Scientist: The target is a nucleotidyltransferase domain-containing protein from a Bacteroidota bacterium, possibly just one domain of it. Its sequence is: MVQQSQIDEIVRILAAECRPEKIILFGSHASGHANEDSDLDLAIVKQTDLPRFKRGREIRRALRSGGRRWAFPMDILVFTPDEMADLSGDPYSLVHEILATGKILYESEQPVRLAAQS

Our starting nanobody, numbered sequentially along the chain, is: QVQLQESGGGLVQAGGSLRLSCAASGNISGITEMGWYRQAPGKEREFVAGIIASFTDYADSVKGRFTISRDNAKNTVYLQMNSLKPEDTAVYYCAADDFNEDDLYWGQGTQVTVSS

Computed backbone of the complex, before any changes:
């Protein structure tokens, strides 16, 4: 069973090293139906130029920094803010489910996409 | 180590269908994402379809024609390819992403040839 202190540590690491706009817990851990075999399901909202299938590497590298190992599986989905907006309009999409039933674990005070000079 | 075994490739006429399978074996406890890539002669390997948990994603060129699915009990992913075009001709590679590894695992590939 994943402990809240482990979730808090994951959030701290990702907020410091990956600068996401949001981190959302979804799936069984968010609904309260998790068991010992449940994955920790995280959706990361972050501006990135990486192709979708390469985005998870950055996140996993941050979580493994300092030789860290995690005793539970994690499913990590990374969306840009624009992708989240586009997919949220489809009521049958996983993104719509994530936004409807997920728990926001972290939200930045300033969107990363506004980091460009004014 | 993770081993990926593709099957289901072959020769098919344009408009036809094929179903590719990829079975994962070995130390698979860390596998989070599985998917399909393809490489035509002289081209770079390109993403075709991927699945993480229940989320699926597709390259624009195959959307609406290809469907990826997973059988968790068999640790197998499938690619149902319908309405095949000669442009779909390529070696199709299964790929798996392990949470604890920096690089993807790759299968040896299966040839799909679509004749006009």
């Amino acid at each position: 069973m994943v402990q809240q202190s482990q979730i808090d540590e994951i959030v701290r690491i990702l907020a410091a090293e990956c600068r996401p706009e949001k981190i959302i817990l979804f799936g069984s851990h968010a609904s309260g139906h998790a068991n010992e075999d449940s994955d920790l399901d995280l959706a990361i909202v972050k501006q990135t130029d990486l192709p979708r299938f390469k985005r998870g590497r950055e996140i996993r590298r941050a979580l493994r920094s300092g030789g860290r190992r995690w005793a539970f599986p994690m499913d990590i989905l990374v969306f840009t803010p624009d992708e989240m907006a586009d997919l949220s309009g489809d009521p049958y999409s996983l993104v719509h489910e994530i936004l409807a039933t997920g728990k926001i674990l972290y939200e930045s005070e300033q969107p990363v996409r506004l980091a460009a000079q004014s | 180590q993770v081993q990926l075994q593709e099957s289901g490739g072959g020769l098919v006429q344009a408009g036809g269908s094929l179903r590719l399978s990829c079975a994962a074996s070995g130390n698979i406890s860390g596998i989070t994402e599985m998917g399909w890539y393809r490489q035509a002669p002289g081209k770079e390997r390109e993403f075709v379809a991927g699945i993480i948990a229940s989320f699926t994603d597709y390259a624009d060129s195959v959307k609406g024609r290809f469907t990826i699915s997973r059988d968790n009990a068999k640790n197998t992913v499938y690619l149902q390819m319908n309405s095949l075009k000669p442009e779909d001709t390529a070696v199709y590679y299964c790929a798996a992403d392990d949470f604890n590894e920096d690089d993807l695992y790759w299968g040896q590939g299966t040839q799909v040839t679509v004749s006009s």

What is the site like?

Colleague: It spans an arginine-rich helix, strands carrying hydrophobic and acidic side chains, and nearby loops. The nanobody meets it mainly through CDR2 and CDR3. Every structure and binding outcome here is computed, and none is measured.

Scientist: Take each mutant against the running best, initially the starting design. What does Phe55→Leu do in CDR2?

Colleague: It is predicted to be harmless, but no gain, so it is not kept. Phenylalanine rests on the target's Leu77, Phe79 and Leu94, while leucine touches Phe26 and Leu94, apparently an even hydrophobic trade.

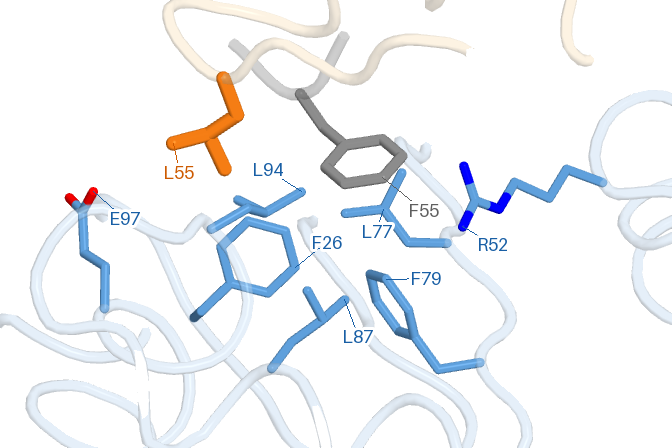
Phe55→Leu near the target's Phe26, Leu77, Phe79 and Leu94, with the old side chain gray, the new one orange and target residues blue. The close-ups each come from a single predicted structure, whose polar contacts are dashed; the description keeps to bonds found in a majority of the models.

Scientist: And Asp102→Arg, in CDR3?

Colleague: Predicted affinity decreases. Aspartate forms a salt bridge with the target's Arg64, and arginine probably brings repulsion instead, though the mutant has no reliable pose to show it.

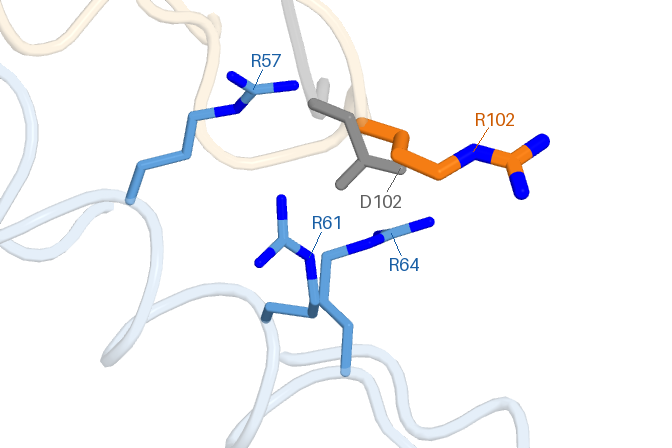
Asp102→Arg beside the target's Arg57, Arg61 and Arg64.

Scientist: What about Ala53→Arg + Asn100→Val + Asp102→Asn?

Colleague: The mutant scores level with the starting design, which stays. Arg53 gains salt bridges to the target's Asp41 and Asp75, and Val100 reaches its Phe72 and Pro73. Asn102 still touches the target's Arg64 but loses the charge pairing, so gains and losses may cancel.

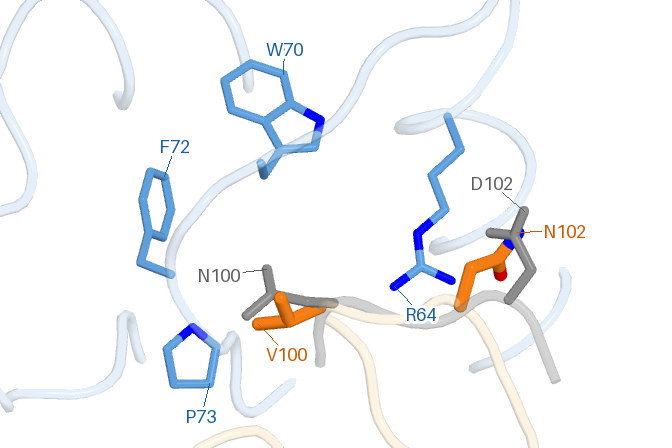
Asp102→Asn + Asn100→Val near the target's Arg64, Phe72 and Pro73, with the old binder overlaid on the new pose.

Scientist: Ala53→Ile by itself?

Colleague: The modelled interface improves, making this the running best. Alanine only grazes the target's Asp75, whereas isoleucine lies against Phe26, Asp75 and Leu94. The larger side chain probably fills spare room, even though the binder's Phe55 gives up its own contact there with the target's Leu94.

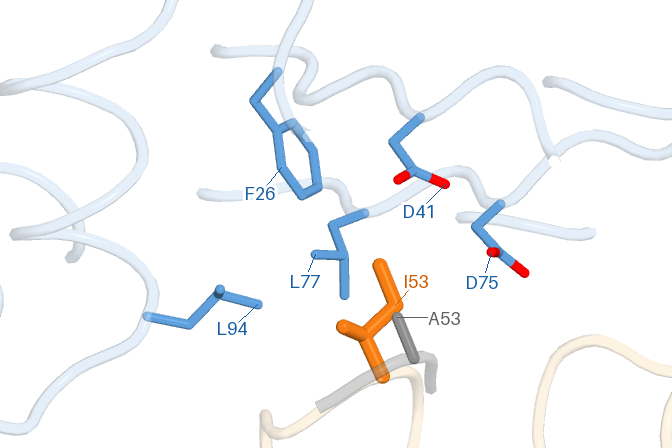
Ala53→Ile among the target's Phe26, Asp75 and Leu94.

Scientist: How does Ser29→Arg + Ser54→Arg + Asp97→Glu fare?

Colleague: It is a better predicted binder, and all three edits carry forward. Both serines hardly reach the target. Now Arg29 in CDR1 hydrogen-bonds to the backbone of the target's Ala71, and Arg54 pairs with the target's Glu97. The binder's own Glu97 keeps aspartate's salt bridge to the target's Arg60. No single edit can take the credit.

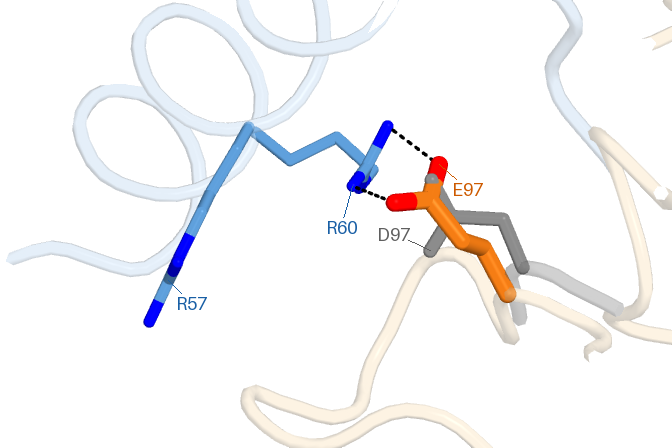
Asp97→Glu beside the target's Arg57 and Arg60.

Scientist: Ile53→Pro + Glu97→Gly + Glu101→Gly?

Colleague: The modelled interface deteriorates sharply, and no dependable pose emerges. The edits remove isoleucine's packing and the glutamate that pairs with the target's Arg60. Proline and glycine may also reshape the loops.

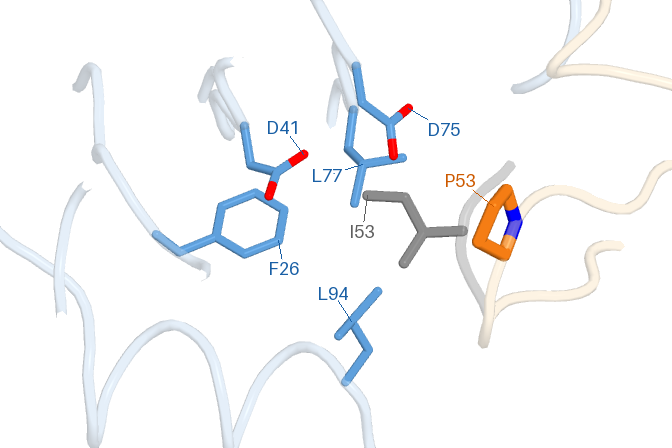
Ile53→Pro near the target's Phe26, Asp75 and Leu94.

Scientist: What happens with Thr32→Leu + Phe99→Asn + Asp102→Trp?

Colleague: It scores far below the running best. Phe99 normally sits against the target's Arg60, Leu63, Met74 and Ile76. Trp102 takes over that patch, and Asn99 moves to the target's Asp39 and Asp75. Thr32's hydrogen bonds and Asp102's salt bridge vanish, and the rearrangement apparently fails to repay them.

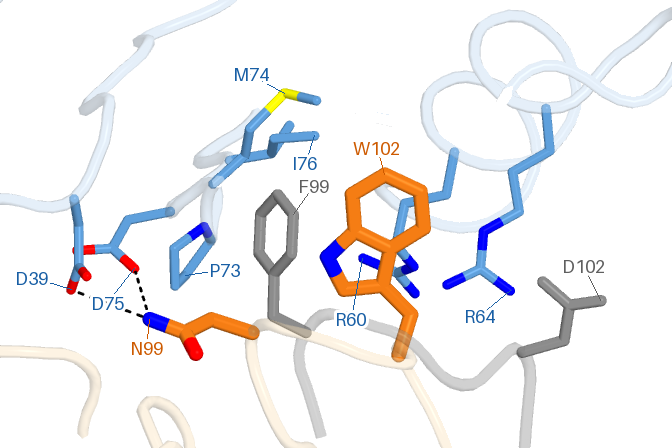
Phe99→Asn + Asp102→Trp near the target's Arg60, Met74, Asp75 and Ile76, with the old binder overlaid on the new pose.

Scientist: And Arg54→Lys + Phe99→Gly?

Colleague: Predicted affinity decreases steeply. Gly99 keeps the backbone hydrogen bond to the target's Arg64 but has no side chain to cover the hydrophobic patch. Lys54, though still positive, loses the salt bridge to the target's Glu97. Either loss could contribute.

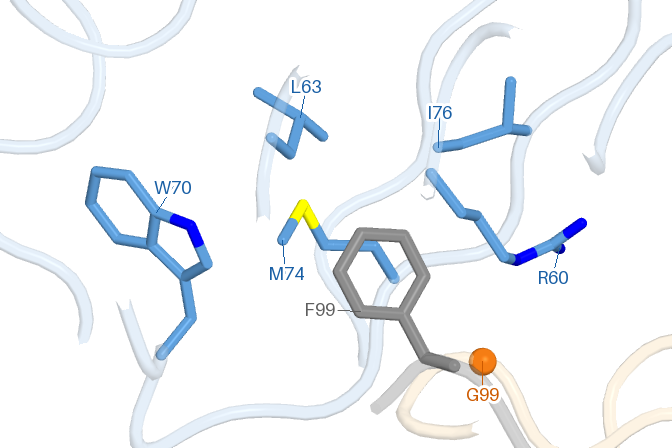
Phe99→Gly beside the target's Arg60, Leu63, Met74 and Ile76.

Scientist: Ile52→Met + Phe99→Leu?

Colleague: This is a much poorer predicted binder. Ile52 normally lies on the target's Asp75 and Leu77, so both edits alter packing residues, but the pose is too uncertain to say what replaces their contacts.

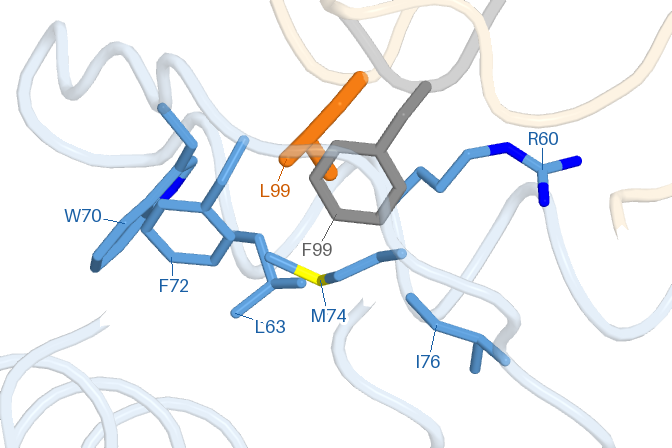
Phe99→Leu near the target's Leu63, Met74 and Ile76.

Scientist: What about Phe99→Leu alone?

Colleague: It is predicted to be harmful, though less so than the pair. Of phenylalanine's partners on the target, leucine keeps only Met74, and the binder's Thr32 loses its hydrogen bond to the target's Asp75. In this setting leucine seems to sit poorly on the patch.

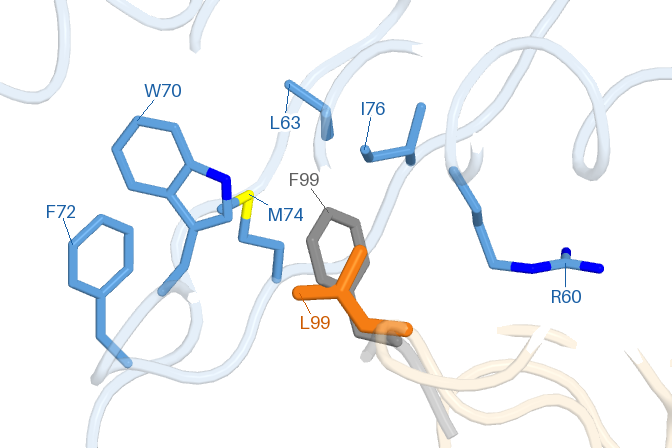
Phe99→Leu with the target's Arg60, Leu63, Met74 and Ile76.

Scientist: Gly30→Phe, in CDR1?

Colleague: Predicted affinity increases, and this becomes the running best. Glycine makes no lasting contact, while the ring lies across the target's Ala71, Phe72 and Pro73, probably burying a nonpolar stretch of loop.

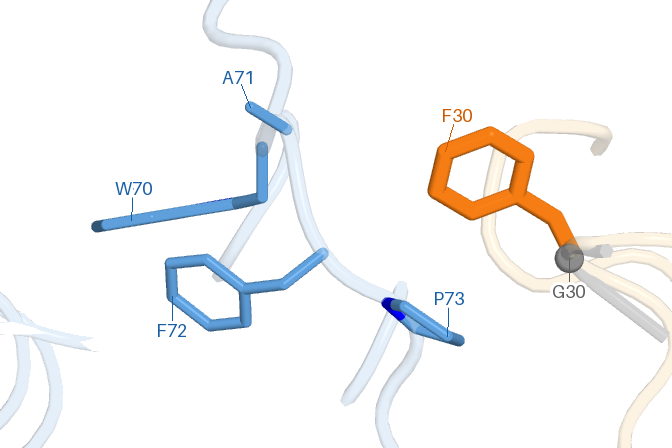
Gly30→Phe beside the target's Ala71, Phe72 and Pro73.

Scientist: How about Asp57→Asn + Phe99→Arg + Asn100→Glu?

Colleague: The mutant scores far below the running best and has no trustworthy pose. Asn57 lacks the charge that pairs with the target's Arg52. Arg99 would also put a positive charge on a hydrophobic patch flanked by arginines, a plausible mismatch.

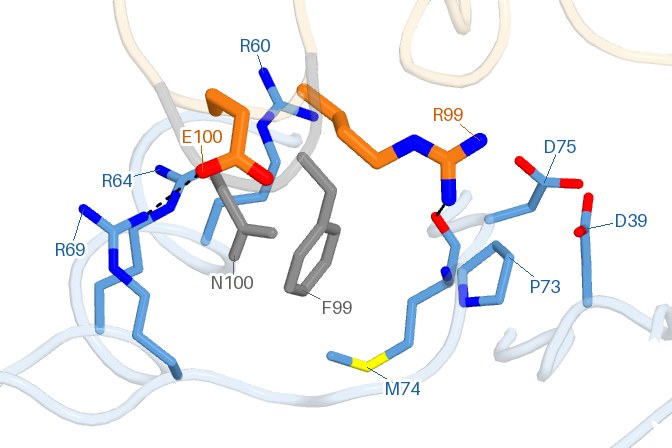
Phe99→Arg + Asn100→Glu near the target's Arg60, Arg64, Arg69 and Met74.

Scientist: Phe30→Leu + Asp102→His + Leu104→Glu?

Colleague: Together they are predicted to be very harmful. Leu30 holds only Pro73 of the target's loop, and His102 loses the salt bridge to its Arg64. Glu104 gains one with the target's Arg57, apparently too little compensation.

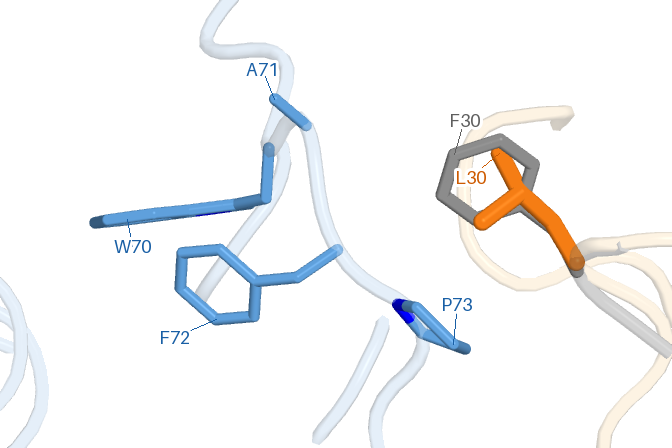
Phe30→Leu beside the target's Ala71, Phe72 and Pro73.

Scientist: What of Thr32→Ser + Asn100→Phe + Leu104→Ile?

Colleague: The modelled interface deteriorates greatly. Phe100 leaves the target's Arg69 for Phe72 and Pro73, while the binder's Phe30 slides off the target's Ala71 and Phe72, suggesting that the new rings compete for one surface. Ser32 also loses threonine's hydrogen bond to the target's Asp75.

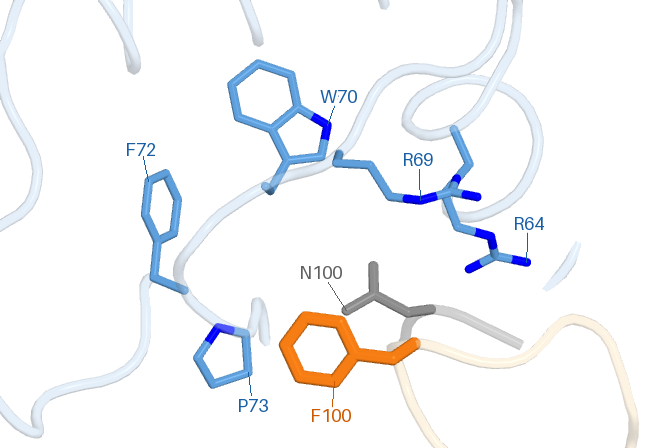
Asn100→Phe near the target's Arg69, Phe72 and Pro73.

Scientist: And Asp98→Thr + Asn100→Gln?

Colleague: That is a poorer predicted binder. Position 98 only brushes the target either way, and Gln100 loosens asparagine's contact with the target's Arg69. The binder's Thr32 and Ile52 also let go of the target's Asp75, so the disturbance may spread beyond CDR3.

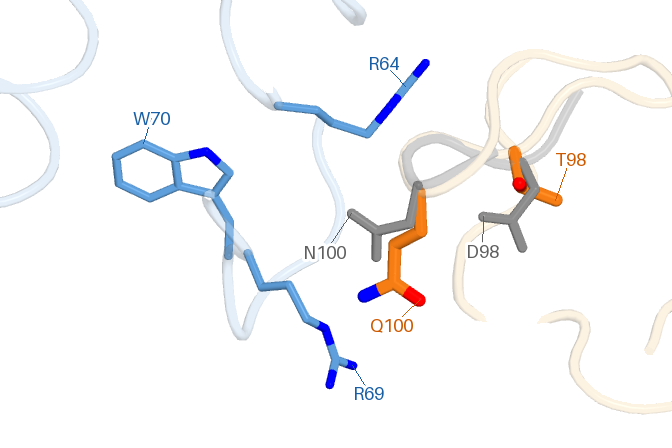
Asn100→Gln + Asp98→Thr near the target's Arg64, Arg69 and Trp70.

Scientist: Phe55→Leu + Phe99→Leu?

Colleague: It scores above the running best and replaces it, although neither edit helped alone in earlier designs. Leu55 retains contact with the target's Arg52 and Phe79. Leu99 now meets its Arg60, Pro73 and Met74 and keeps the backbone bond to Arg64. The binder's Asp57 trades its salt bridge for a hydrogen bond to the backbone of the target's Phe53, and Asn100 gains a backbone bond to the target's Arg69. The smaller side chains may let the binder settle differently, though Phe30 is now present too and could matter.

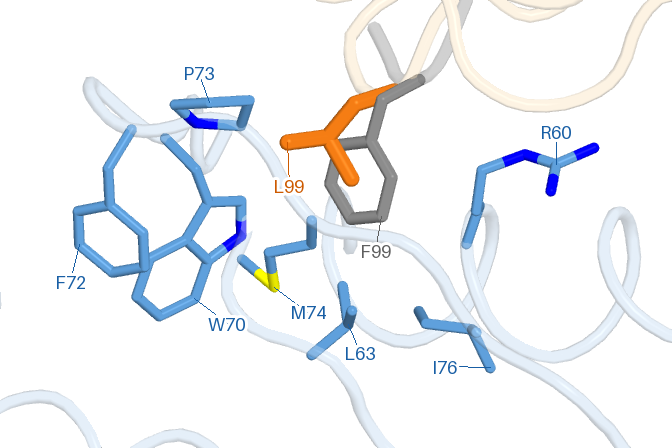
Phe99→Leu among the target's Arg60, Pro73 and Met74.

Scientist: Ile53→Leu + Asp98→Glu + Asp102→Glu?

Colleague: Predicted affinity is essentially unchanged, so the running best stays. Leu53 keeps isoleucine's contacts with the target's Phe26 and Asp75, and Glu102 pairs with its Arg61 as well as Arg64. Lost contacts at the binder's Leu99 and Glu101 may offset that gain.

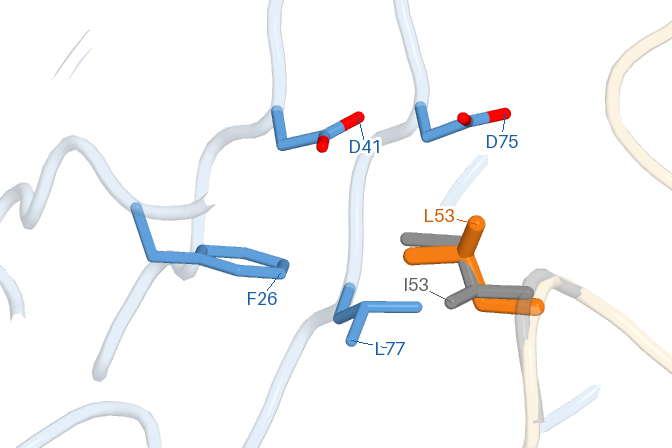
Ile53→Leu beside the target's Phe26 and Asp75.

Scientist: What does Arg54→Gln + Thr56→Asp do?

Colleague: The pair is predicted to be harmless, with no gain, and is not kept. Gln54 still rests on the target's Leu94 but drops the salt bridge to its Glu97, while Asp56 makes no lasting contact. That bridge therefore looks dispensable here.

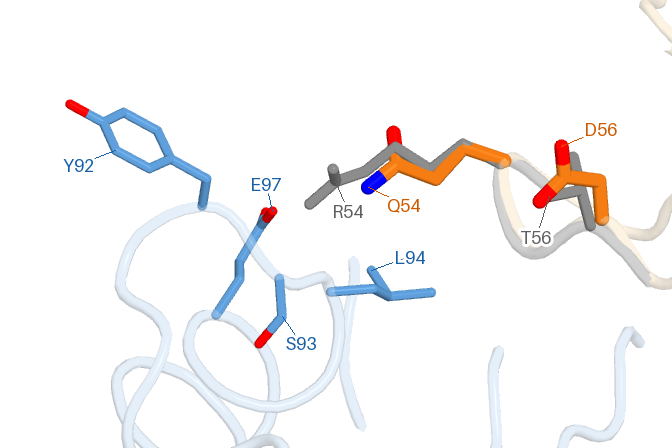
Arg54→Gln + Thr56→Asp near the target's Leu94 and Glu97.

Scientist: And Phe30→Gly + Glu33→Val + Leu55→Phe?

Colleague: Predicted affinity decreases drastically. Val33 gains contact with the target's Phe53, and Phe55 with its Leu77. But Gly30 abandons the target's loop, and the binder's Arg29 and Thr32 lose their bonds to the target's Ala71 and Asp75. CDR1's weakened hold is a likely contributor.

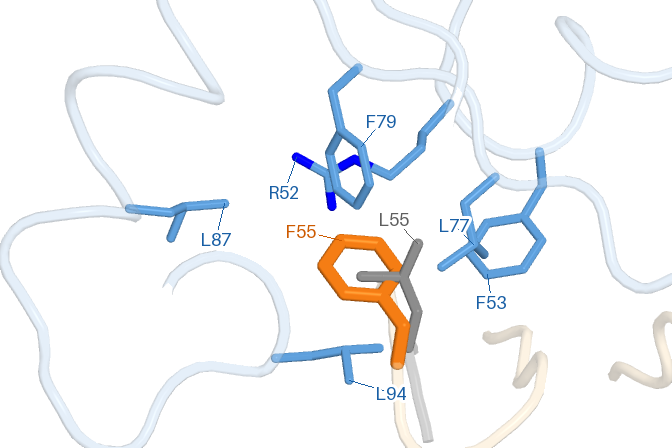
Leu55→Phe near the target's Arg52, Leu77 and Phe79.

Scientist: Which design is best overall?

Colleague: The one carrying Ser29→Arg + Gly30→Phe + Ala53→Ile + Ser54→Arg + Phe55→Leu + Asp97→Glu + Phe99→Leu. It is a far better predicted binder than the starting design, with a confidently modelled interface. Its sequence is: QVQLQESGGGLVQAGGSLRLSCAASGNIRFITEMGWYRQAPGKEREFVAGIIIRLTDYADSVKGRFTISRDNAKNTVYLQMNSLKPEDTAVYYCAAEDLNEDDLYWGQGTQVTVSS

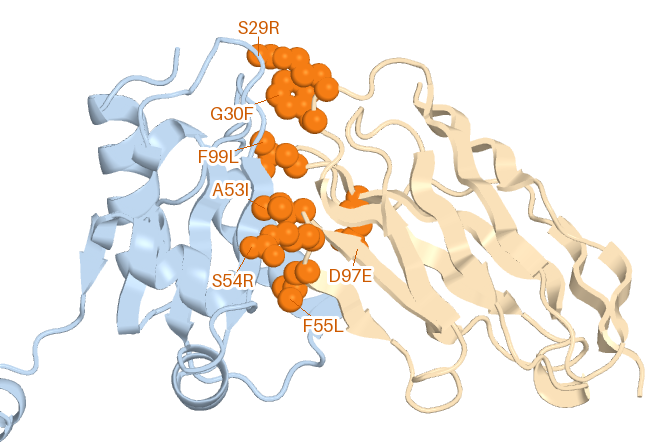
The final complex, with the target pale blue, the binder pale orange and side chains that differ from the start as orange spheres.

Scientist: So what does this target want from a binder?

Colleague: The predictions favor well-fitted hydrophobic packing bordered by charge pairs. The clearest gains are phenylalanine at binder position 30, on the target's loop from Ala71 to Pro73, and isoleucine at 53, against its Phe26 and Asp75, where leucine also seems tolerated. Position 99 appears to need a hydrophobic side chain by the target's Met74. Leucine serves there in the design that also has Leu55 and Phe30, so these positions are best judged together.

Acidic residues at binder positions 97 and 102 suit the target's Arg57, Arg60 and Arg64. Thr32 and Ile52 are worth keeping around the target's Asp75, as is Asn100 by its Arg69. Arg29 and Arg54 add polar contacts, though the latter looks replaceable.

The predictions disfavor arginine at binder position 102. With less certainty, because those edits come in groups, they also disfavor glycine or polar residues at 99, proline at 53, and a ring at 100 that competes with Phe30.